The target is a bacterial Rieske domain-containing protein.

Target sequence: MSRWIKLASSAQVEAGKVKIFEASGRRIALCNSEGLFFAVQDVCSHDDGPLGEGRLCGQEIECPRHGARFDIRSGAATRMPAVVAIQVFKTKVQDGDVLVELEDEAVEA

Starting nanobody (VHH) sequence: QLQLVESGGGLVQAGGSMRLSCAASRNVTNYHVGWHRQAPGKQRELVAKIYKEYIYYADSVKGRFTISRDNTKNTVYLQMNSLKVEDTAVYYCAAFSVRTGRRYWGQGTQVTVSS

Computed backbone of the complex, before any changes:
Amino acid sequence: MSRWIKLASSAQVEAGKVKIFEASGRRIALCNSEGLFFAVQDVCSHDDGPLGEGRLCGQEIECPRHGARFDIRSGAATRMPAVVAIQVFKTKVQDGDVLVELEDEAVEA
Amino acid sequence: QLQLVESGGGLVQAGGSMRLSCAASRNVTNYHVGWHRQAPGKQRELVAKIYKEYIYYADSVKGRFTISRDNTKNTVYLQMNSLKVEDTAVYYCAAFSVRTGRRYWGQGTQVTVSS
Repeated sequence: MSRWIKLASSAQVEAGKVKIFEASGRRIALCNSEGLFFAVQDVCSHDDGPLGEGRLCGQEIECPRHGARFDIRSGAATRMPAVVAIQVFKTKVQDGDVLVELEDEAVEA
Repeated sequence: QLQLVESGGGLVQAGGSMRLSCAASRNVTNYHVGWHRQAPGKQRELVAKIYKEYIYYADSVKGRFTISRDNTKNTVYLQMNSLKVEDTAVYYCAAFSVRTGRRYWGQGTQVTVSS
């Protein structure tokens, strides 16, 4: 089952910035790319580095440890050493809040 | 929900070998499964991780440790060779869901390497 949960207020992440938020036990990097919000897993697929502590480079998020980069729209790895995509969560803005769609593990079996 | 149970830890002399096992309560094909370790007074660090054909090793263990998985048993192994005293730590199995973003931890198993 999936559900929509408030991740942050849209005012909490300035354009061109990324910040880490927690929702339902997940750490999520919320990116503001020119006024559009994208939510990606905080865990770098290469070395588990915290992506939200990195930086937003256009449409790519850069891991602060080894400089791996990922497309924030698709999650595709775009710069070595990353080769595995990261998860992207659907988002919407409602009444000034950024909501994220989360799924429970029970449906993966 | 997802349960992880480590086994295989214990006491071993420096230069020796040990294999850790992480048994999962269900299929973990869509998880990054890995081993983290925490020595007294230090932060927990990722040692090795496997996701499908992709494998990561920390520099401190590269060439000495080998991670592998047996999908028929839902089990991930860490073969540790040429053990050093500095490998002494509690070793934790962790699984990270690529679908939901949740992470699950086992209870840990002690590995003690004596000189």

All structures and binding effects here are computed, not measured.

The first step puts isoleucine in place of His32 in the binder's CDR1 (numbering is sequential along each chain), and predicted binding is weaker. The histidine rests against target Ser45, whereas the isoleucine variant cannot be placed reliably on the target, so it has no contacts to interpret. The starting design remains the current lead.

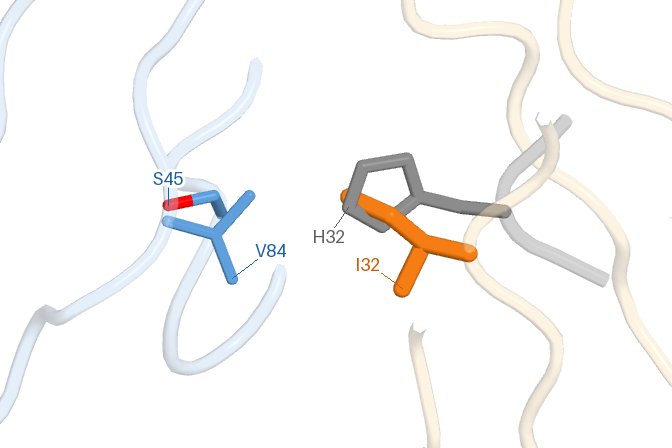
Isoleucine in place of His32, near target Ser45 and Val84, with the old side chain gray, the new one orange and target residues blue. These views use one predicted model apiece and draw its polar contacts as dashes; the text goes by what most predictions agree on, which may be fewer bonds.

Threonine in place of Val98, in CDR3, leaves predicted binding about the same. Both side chains only graze target Gln87, which probably gives the new hydroxyl little to do. Valine stays.

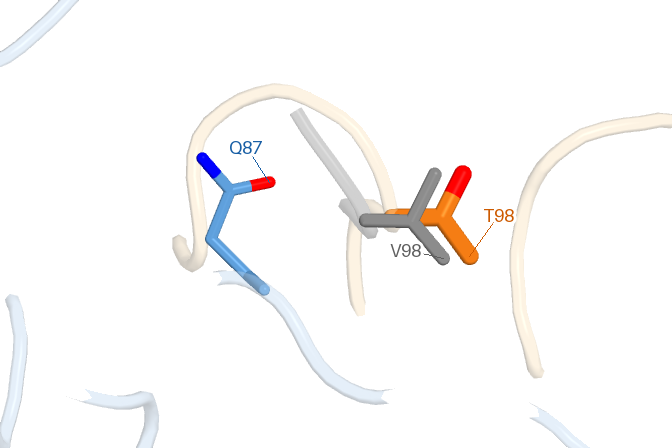
Threonine in place of Val98, beside target Gln87.

With valine in place of His32, the predicted effect is negative. As with isoleucine, a design that touches target Ser45 gives way to one without a dependable binding geometry. Both replacements branch close to the backbone, which may fit poorly here, and neither is kept.

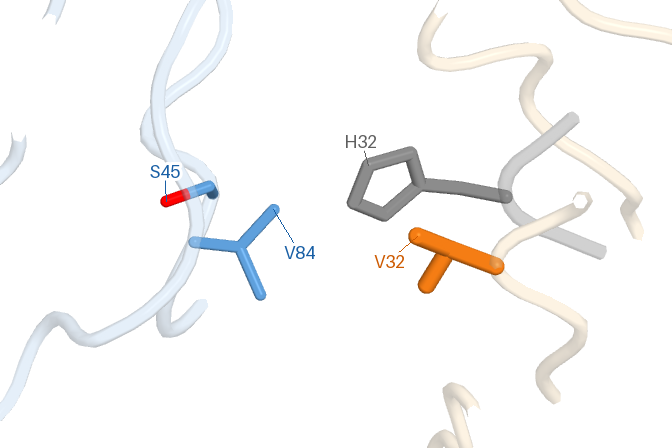
Valine in place of His32, with target Ser45 and Val84.

Leucine in place of His32 weakens predicted binding too. Again the modelled complex is too uncertain to show what becomes of the contact with target Ser45. Leucine branches farther out, so branching near the backbone cannot be the whole explanation. All three replacements remove both a flat ring and its polar nitrogens, and either could matter. The current lead is unchanged.

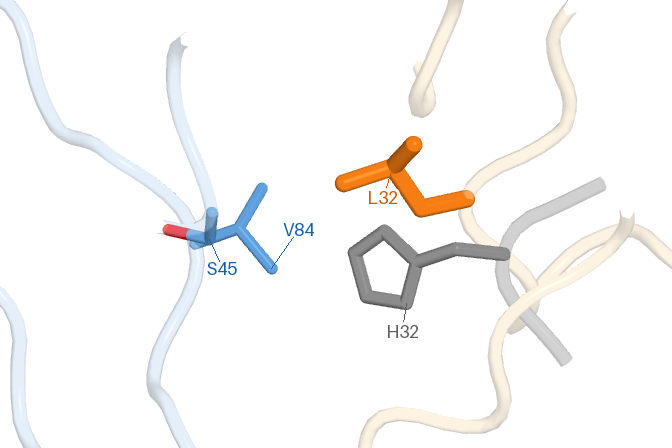
Leucine in place of His32, with target Ser45 and Val84.

Next comes phenylalanine in place of His32, and predicted binding is stronger. The new ring keeps the contact with target Ser45 and also packs against target Val84. Elsewhere, binder Tyr54 gains a hydrogen bond to the backbone of target His46 and loses its packing on target Val83. Since the aliphatic side chains fare worse, the likely preference is for a flat, nonpolar ring, with hydrophobicity alone not enough. The Phe32 variant becomes the current lead.

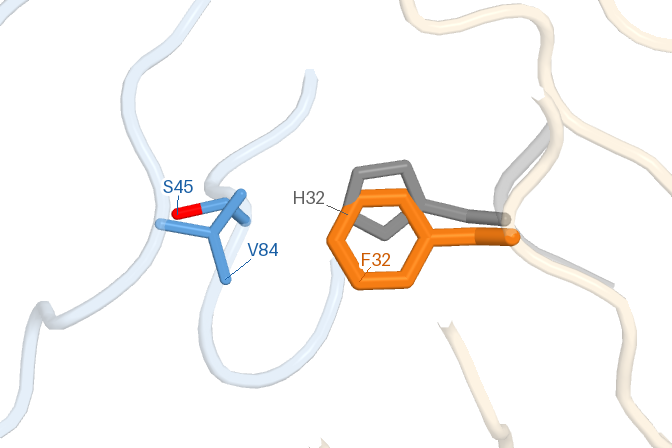
Phenylalanine in place of His32, with target Ser45 and Val84.

Asparagine in place of Ser97, in CDR3, has a neutral predicted effect. The serine hydrogen-bonds to target Glu105 in the starting model, but in this comparison neither residue holds a consistent target contact. That bond may be marginal. Serine is retained.

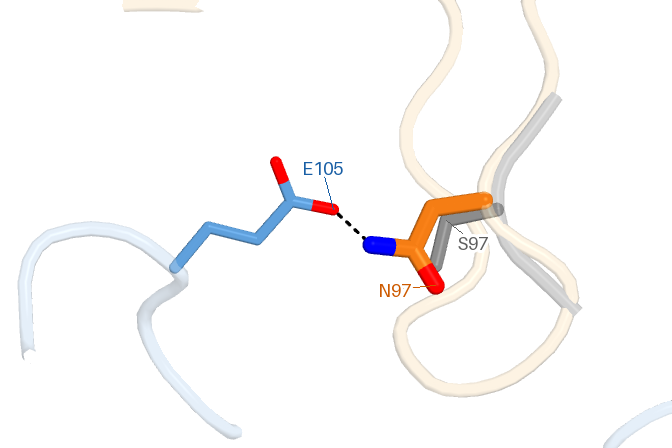
Asparagine in place of Ser97, near target Glu105.

With lysine in place of Tyr104, at the end of CDR3, predicted binding hardly moves. The tyrosine lies against target Glu105 and hydrogen-bonds to it, while the lysine finds no stable partner despite its complementary charge. The tyrosine's contact therefore seems dispensable, but the replacement gains nothing and is not carried forward.

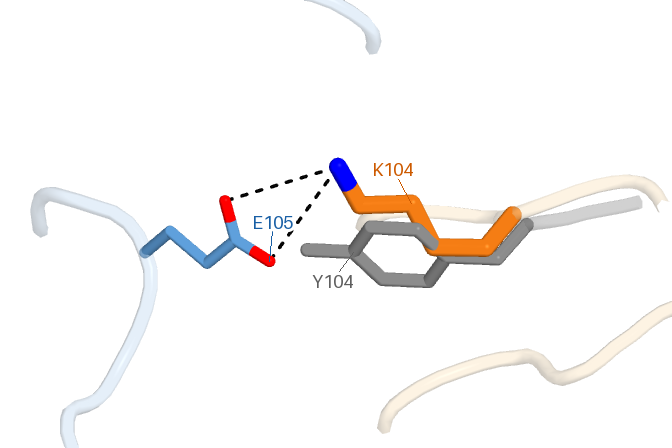
Lysine in place of Tyr104, near target Glu105.

Tyrosine in place of the binder's Arg26, in CDR1, makes no clear difference to predicted binding. A salt bridge with target Glu105 is exchanged for packing against target Glu108. The two may be of similar value, or this acidic tail of the target may be too mobile for either to count for much. Arginine stays.

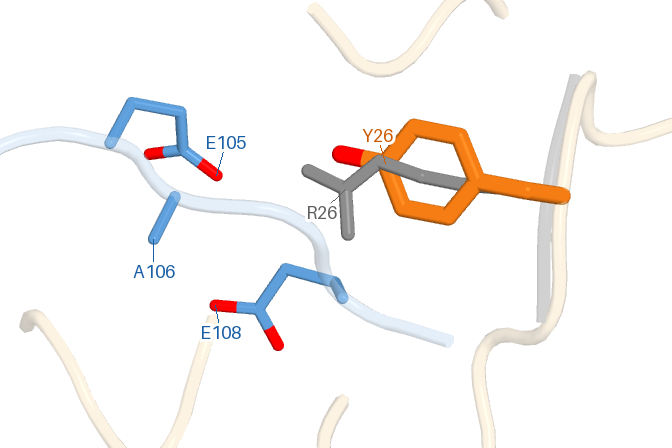
Tyrosine in place of binder Arg26, with target Glu105, Ala106 and Glu108.

In CDR2, phenylalanine in place of Tyr51 leaves predicted binding level. Either ring sits against target Val84, suggesting that the nonpolar contact does the work and the hydroxyl adds little. The current lead keeps its tyrosine.

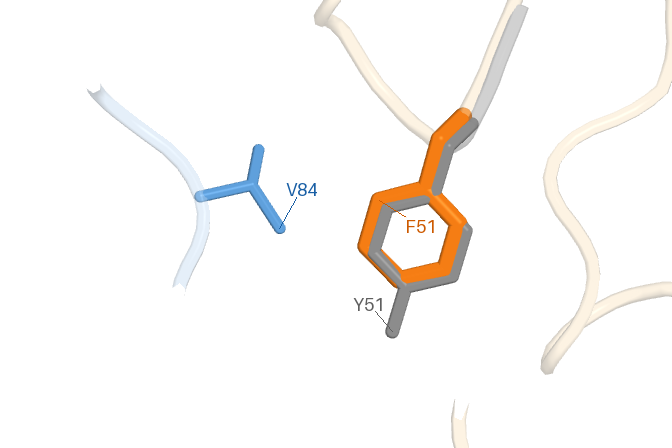
Phenylalanine in place of Tyr51, beside target Val84.

For phenylalanine in place of Tyr56, also in CDR2, the predicted effect is neutral. Packing against target His46 and Asp47 survives removal of the hydroxyl, so here too the ring appears sufficient. Tyr56 is retained.

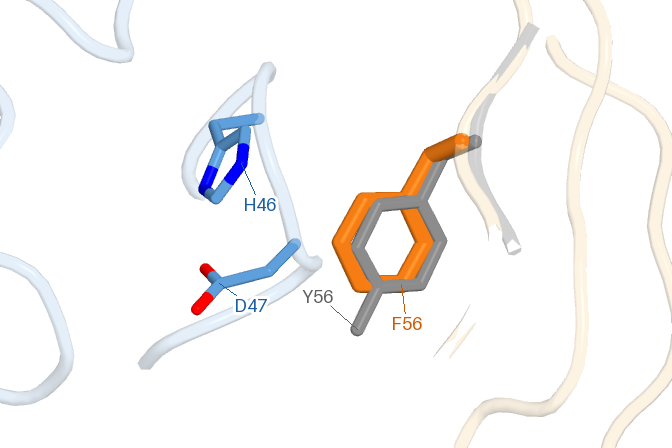
Phenylalanine in place of Tyr56, with target His46 and Asp47.

Glutamine in place of Arg103, in CDR3, gives about the same predicted binding. The arginine's salt bridge with target Asp48 disappears, the glutamine only brushes target Gly25 and Val43, and binder Tyr54 regains contact with target Val83. Binder Lys49 also pairs with that aspartate, which may explain why the loss is tolerated. The replacement is set aside.

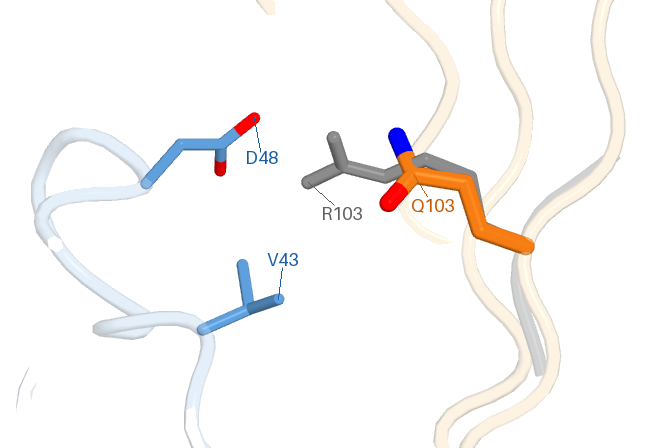
Glutamine in place of Arg103, with target Val43 and Asp48.

One position earlier, leucine in place of Arg102 has a positive predicted effect. The arginine hydrogen-bonds to the backbone of target Ser24, but it also lies against target Arg26, bringing like charges together. Leucine gives up the hydrogen bond and packs against target Gly25, Arg26 and Glu105, while binder Tyr54 again reaches target Val83. Relief of charge repulsion, together with nonpolar packing, plausibly outweighs the lost bond. Leu102 joins Phe32 in the current lead.

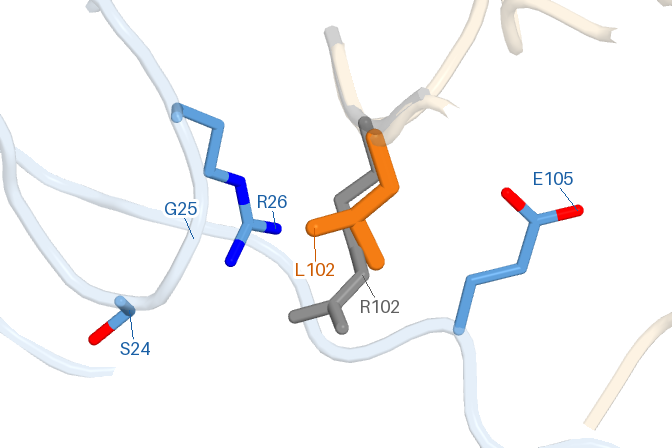
Leucine in place of Arg102, with target Ser24, Gly25, Arg26 and Glu105.

With alanine in place of Gly101, in the same loop, predicted binding is stronger. The glycine makes a backbone hydrogen bond to target Gln87, whereas the alanine shows only light contact with target Arg26, Gln41 and Phe89. Binder Lys49 also loses a hydrogen bond to the backbone of target Cys44. These contacts do not explain the gain. The methyl group might fill a small gap or limit the loop's flexibility, though both ideas are conjecture. Ala101 is carried forward.

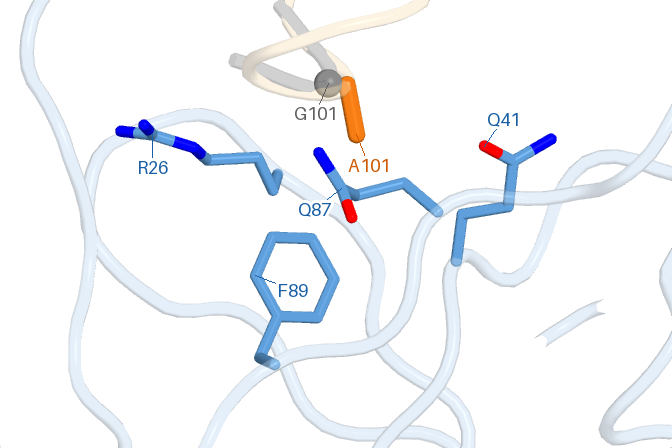
Alanine in place of Gly101, with target Arg26, Gln41, Gln87 and Phe89.

Histidine in place of Phe32 restores the starting CDR1 residue, and the predicted effect is negative. Where phenylalanine packs against target Ser45 and Val84, the smaller, more polar ring scarcely reaches them. Phenylalanine's advantage thus holds after the CDR3 changes, probably because it covers this patch more fully, and it stays.

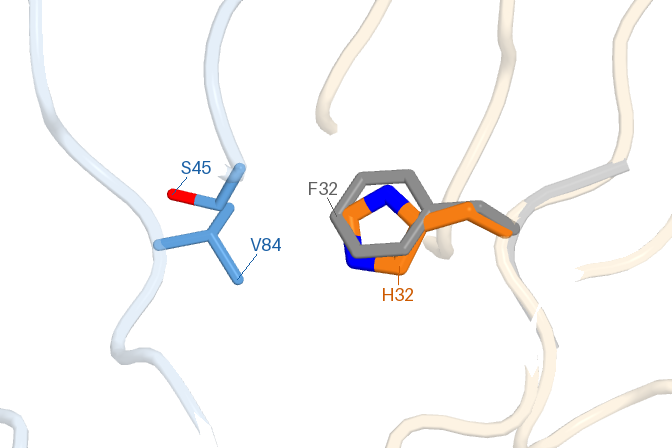
Histidine in place of Phe32, with target Ser45 and Val84.

Putting histidine in place of Lys49, in CDR2, makes predicted binding weaker. The lysine forms a salt bridge with target Asp48 and a hydrogen bond to the backbone of target Ser45. Histidine, shorter and mostly uncharged, bonds to the backbone of target His46 instead. Other contacts shift too: binder Arg26 and Tyr31 lose their polar links to target Glu105, binder Tyr54 loses its bond to target His46, and binder Ser97 and Thr100 pick up target Glu108. Losing lysine's reach and charge is a likely cause, though the wider rearrangement may contribute. Lys49 is kept.

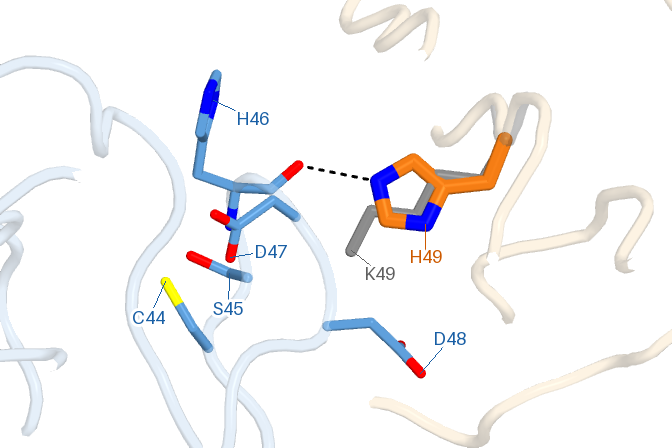
Histidine in place of Lys49, with the target loop from Cys44 to Asp48.

Isoleucine in place of Leu102 leaves predicted binding essentially unchanged. Both pack against target Arg26, with leucine also meeting target Gly25 in this comparison and isoleucine meeting target Glu105. Being uncharged and nonpolar seems to matter more at this CDR3 position than the exact branching. Leucine stays.

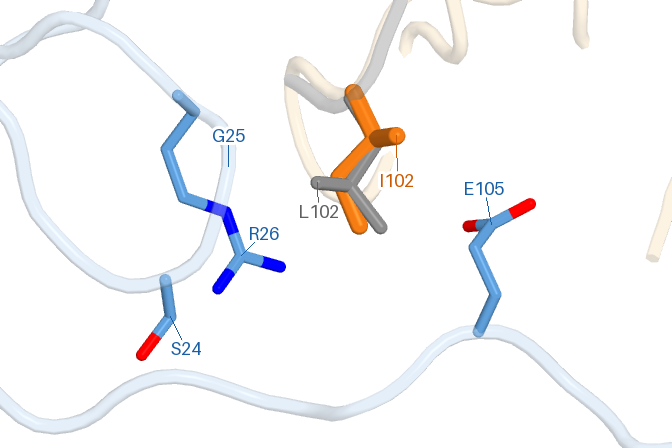
Isoleucine in place of Leu102, with target Ser24, Gly25, Arg26 and Glu105.

The best design of the series carries phenylalanine in place of His32, alanine in place of Gly101 and leucine in place of Arg102. Its predicted binding is far stronger than that of the starting design, and its interface is modelled with confidence.

Final sequence: QLQLVESGGGLVQAGGSMRLSCAASRNVTNYFVGWHRQAPGKQRELVAKIYKEYIYYADSVKGRFTISRDNTKNTVYLQMNSLKVEDTAVYYCAAFSVRTALRYWGQGTQVTVSS

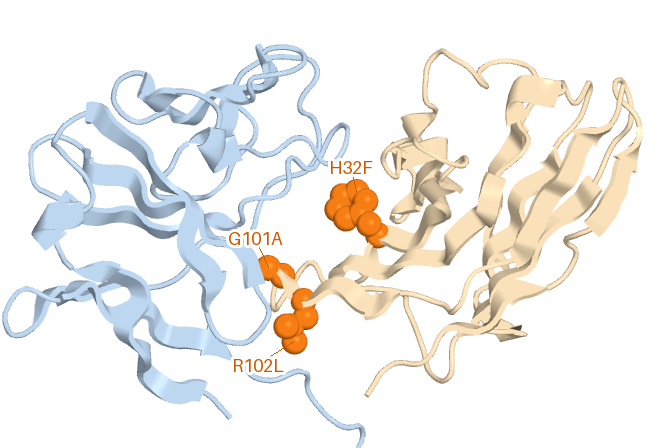
The whole final complex, with the target pale blue, the binder pale orange and the side chains that differ from the start as orange spheres.

Against this target, the predictions favor aromatic rings over the loops around its Ser45 and Val84. Binder position 32 does best with phenylalanine, while positions 51 and 56 each accept tyrosine or phenylalanine. Alongside the rings, they favor lysine at binder position 49, long and charged enough to engage target Asp48 and the nearby backbone. In CDR3, they favor alanine over glycine at 101, and leucine or isoleucine at 102, facing target Arg26. Binder Tyr31, His36, Leu46, Tyr54, Phe96, Arg99 and Thr100 also form part of the modelled interface, but no replacement tests them.

The things to avoid in the binder are branched aliphatic side chains or a return to histidine at 32, histidine at 49, and a positive charge at 102. Not every polar contact needs protecting: the salt bridges from binder Arg26 and Arg103 can each be exchanged with little predicted effect, so preserving Phe32, Lys49, Ala101 and a nonpolar residue at 102 takes priority.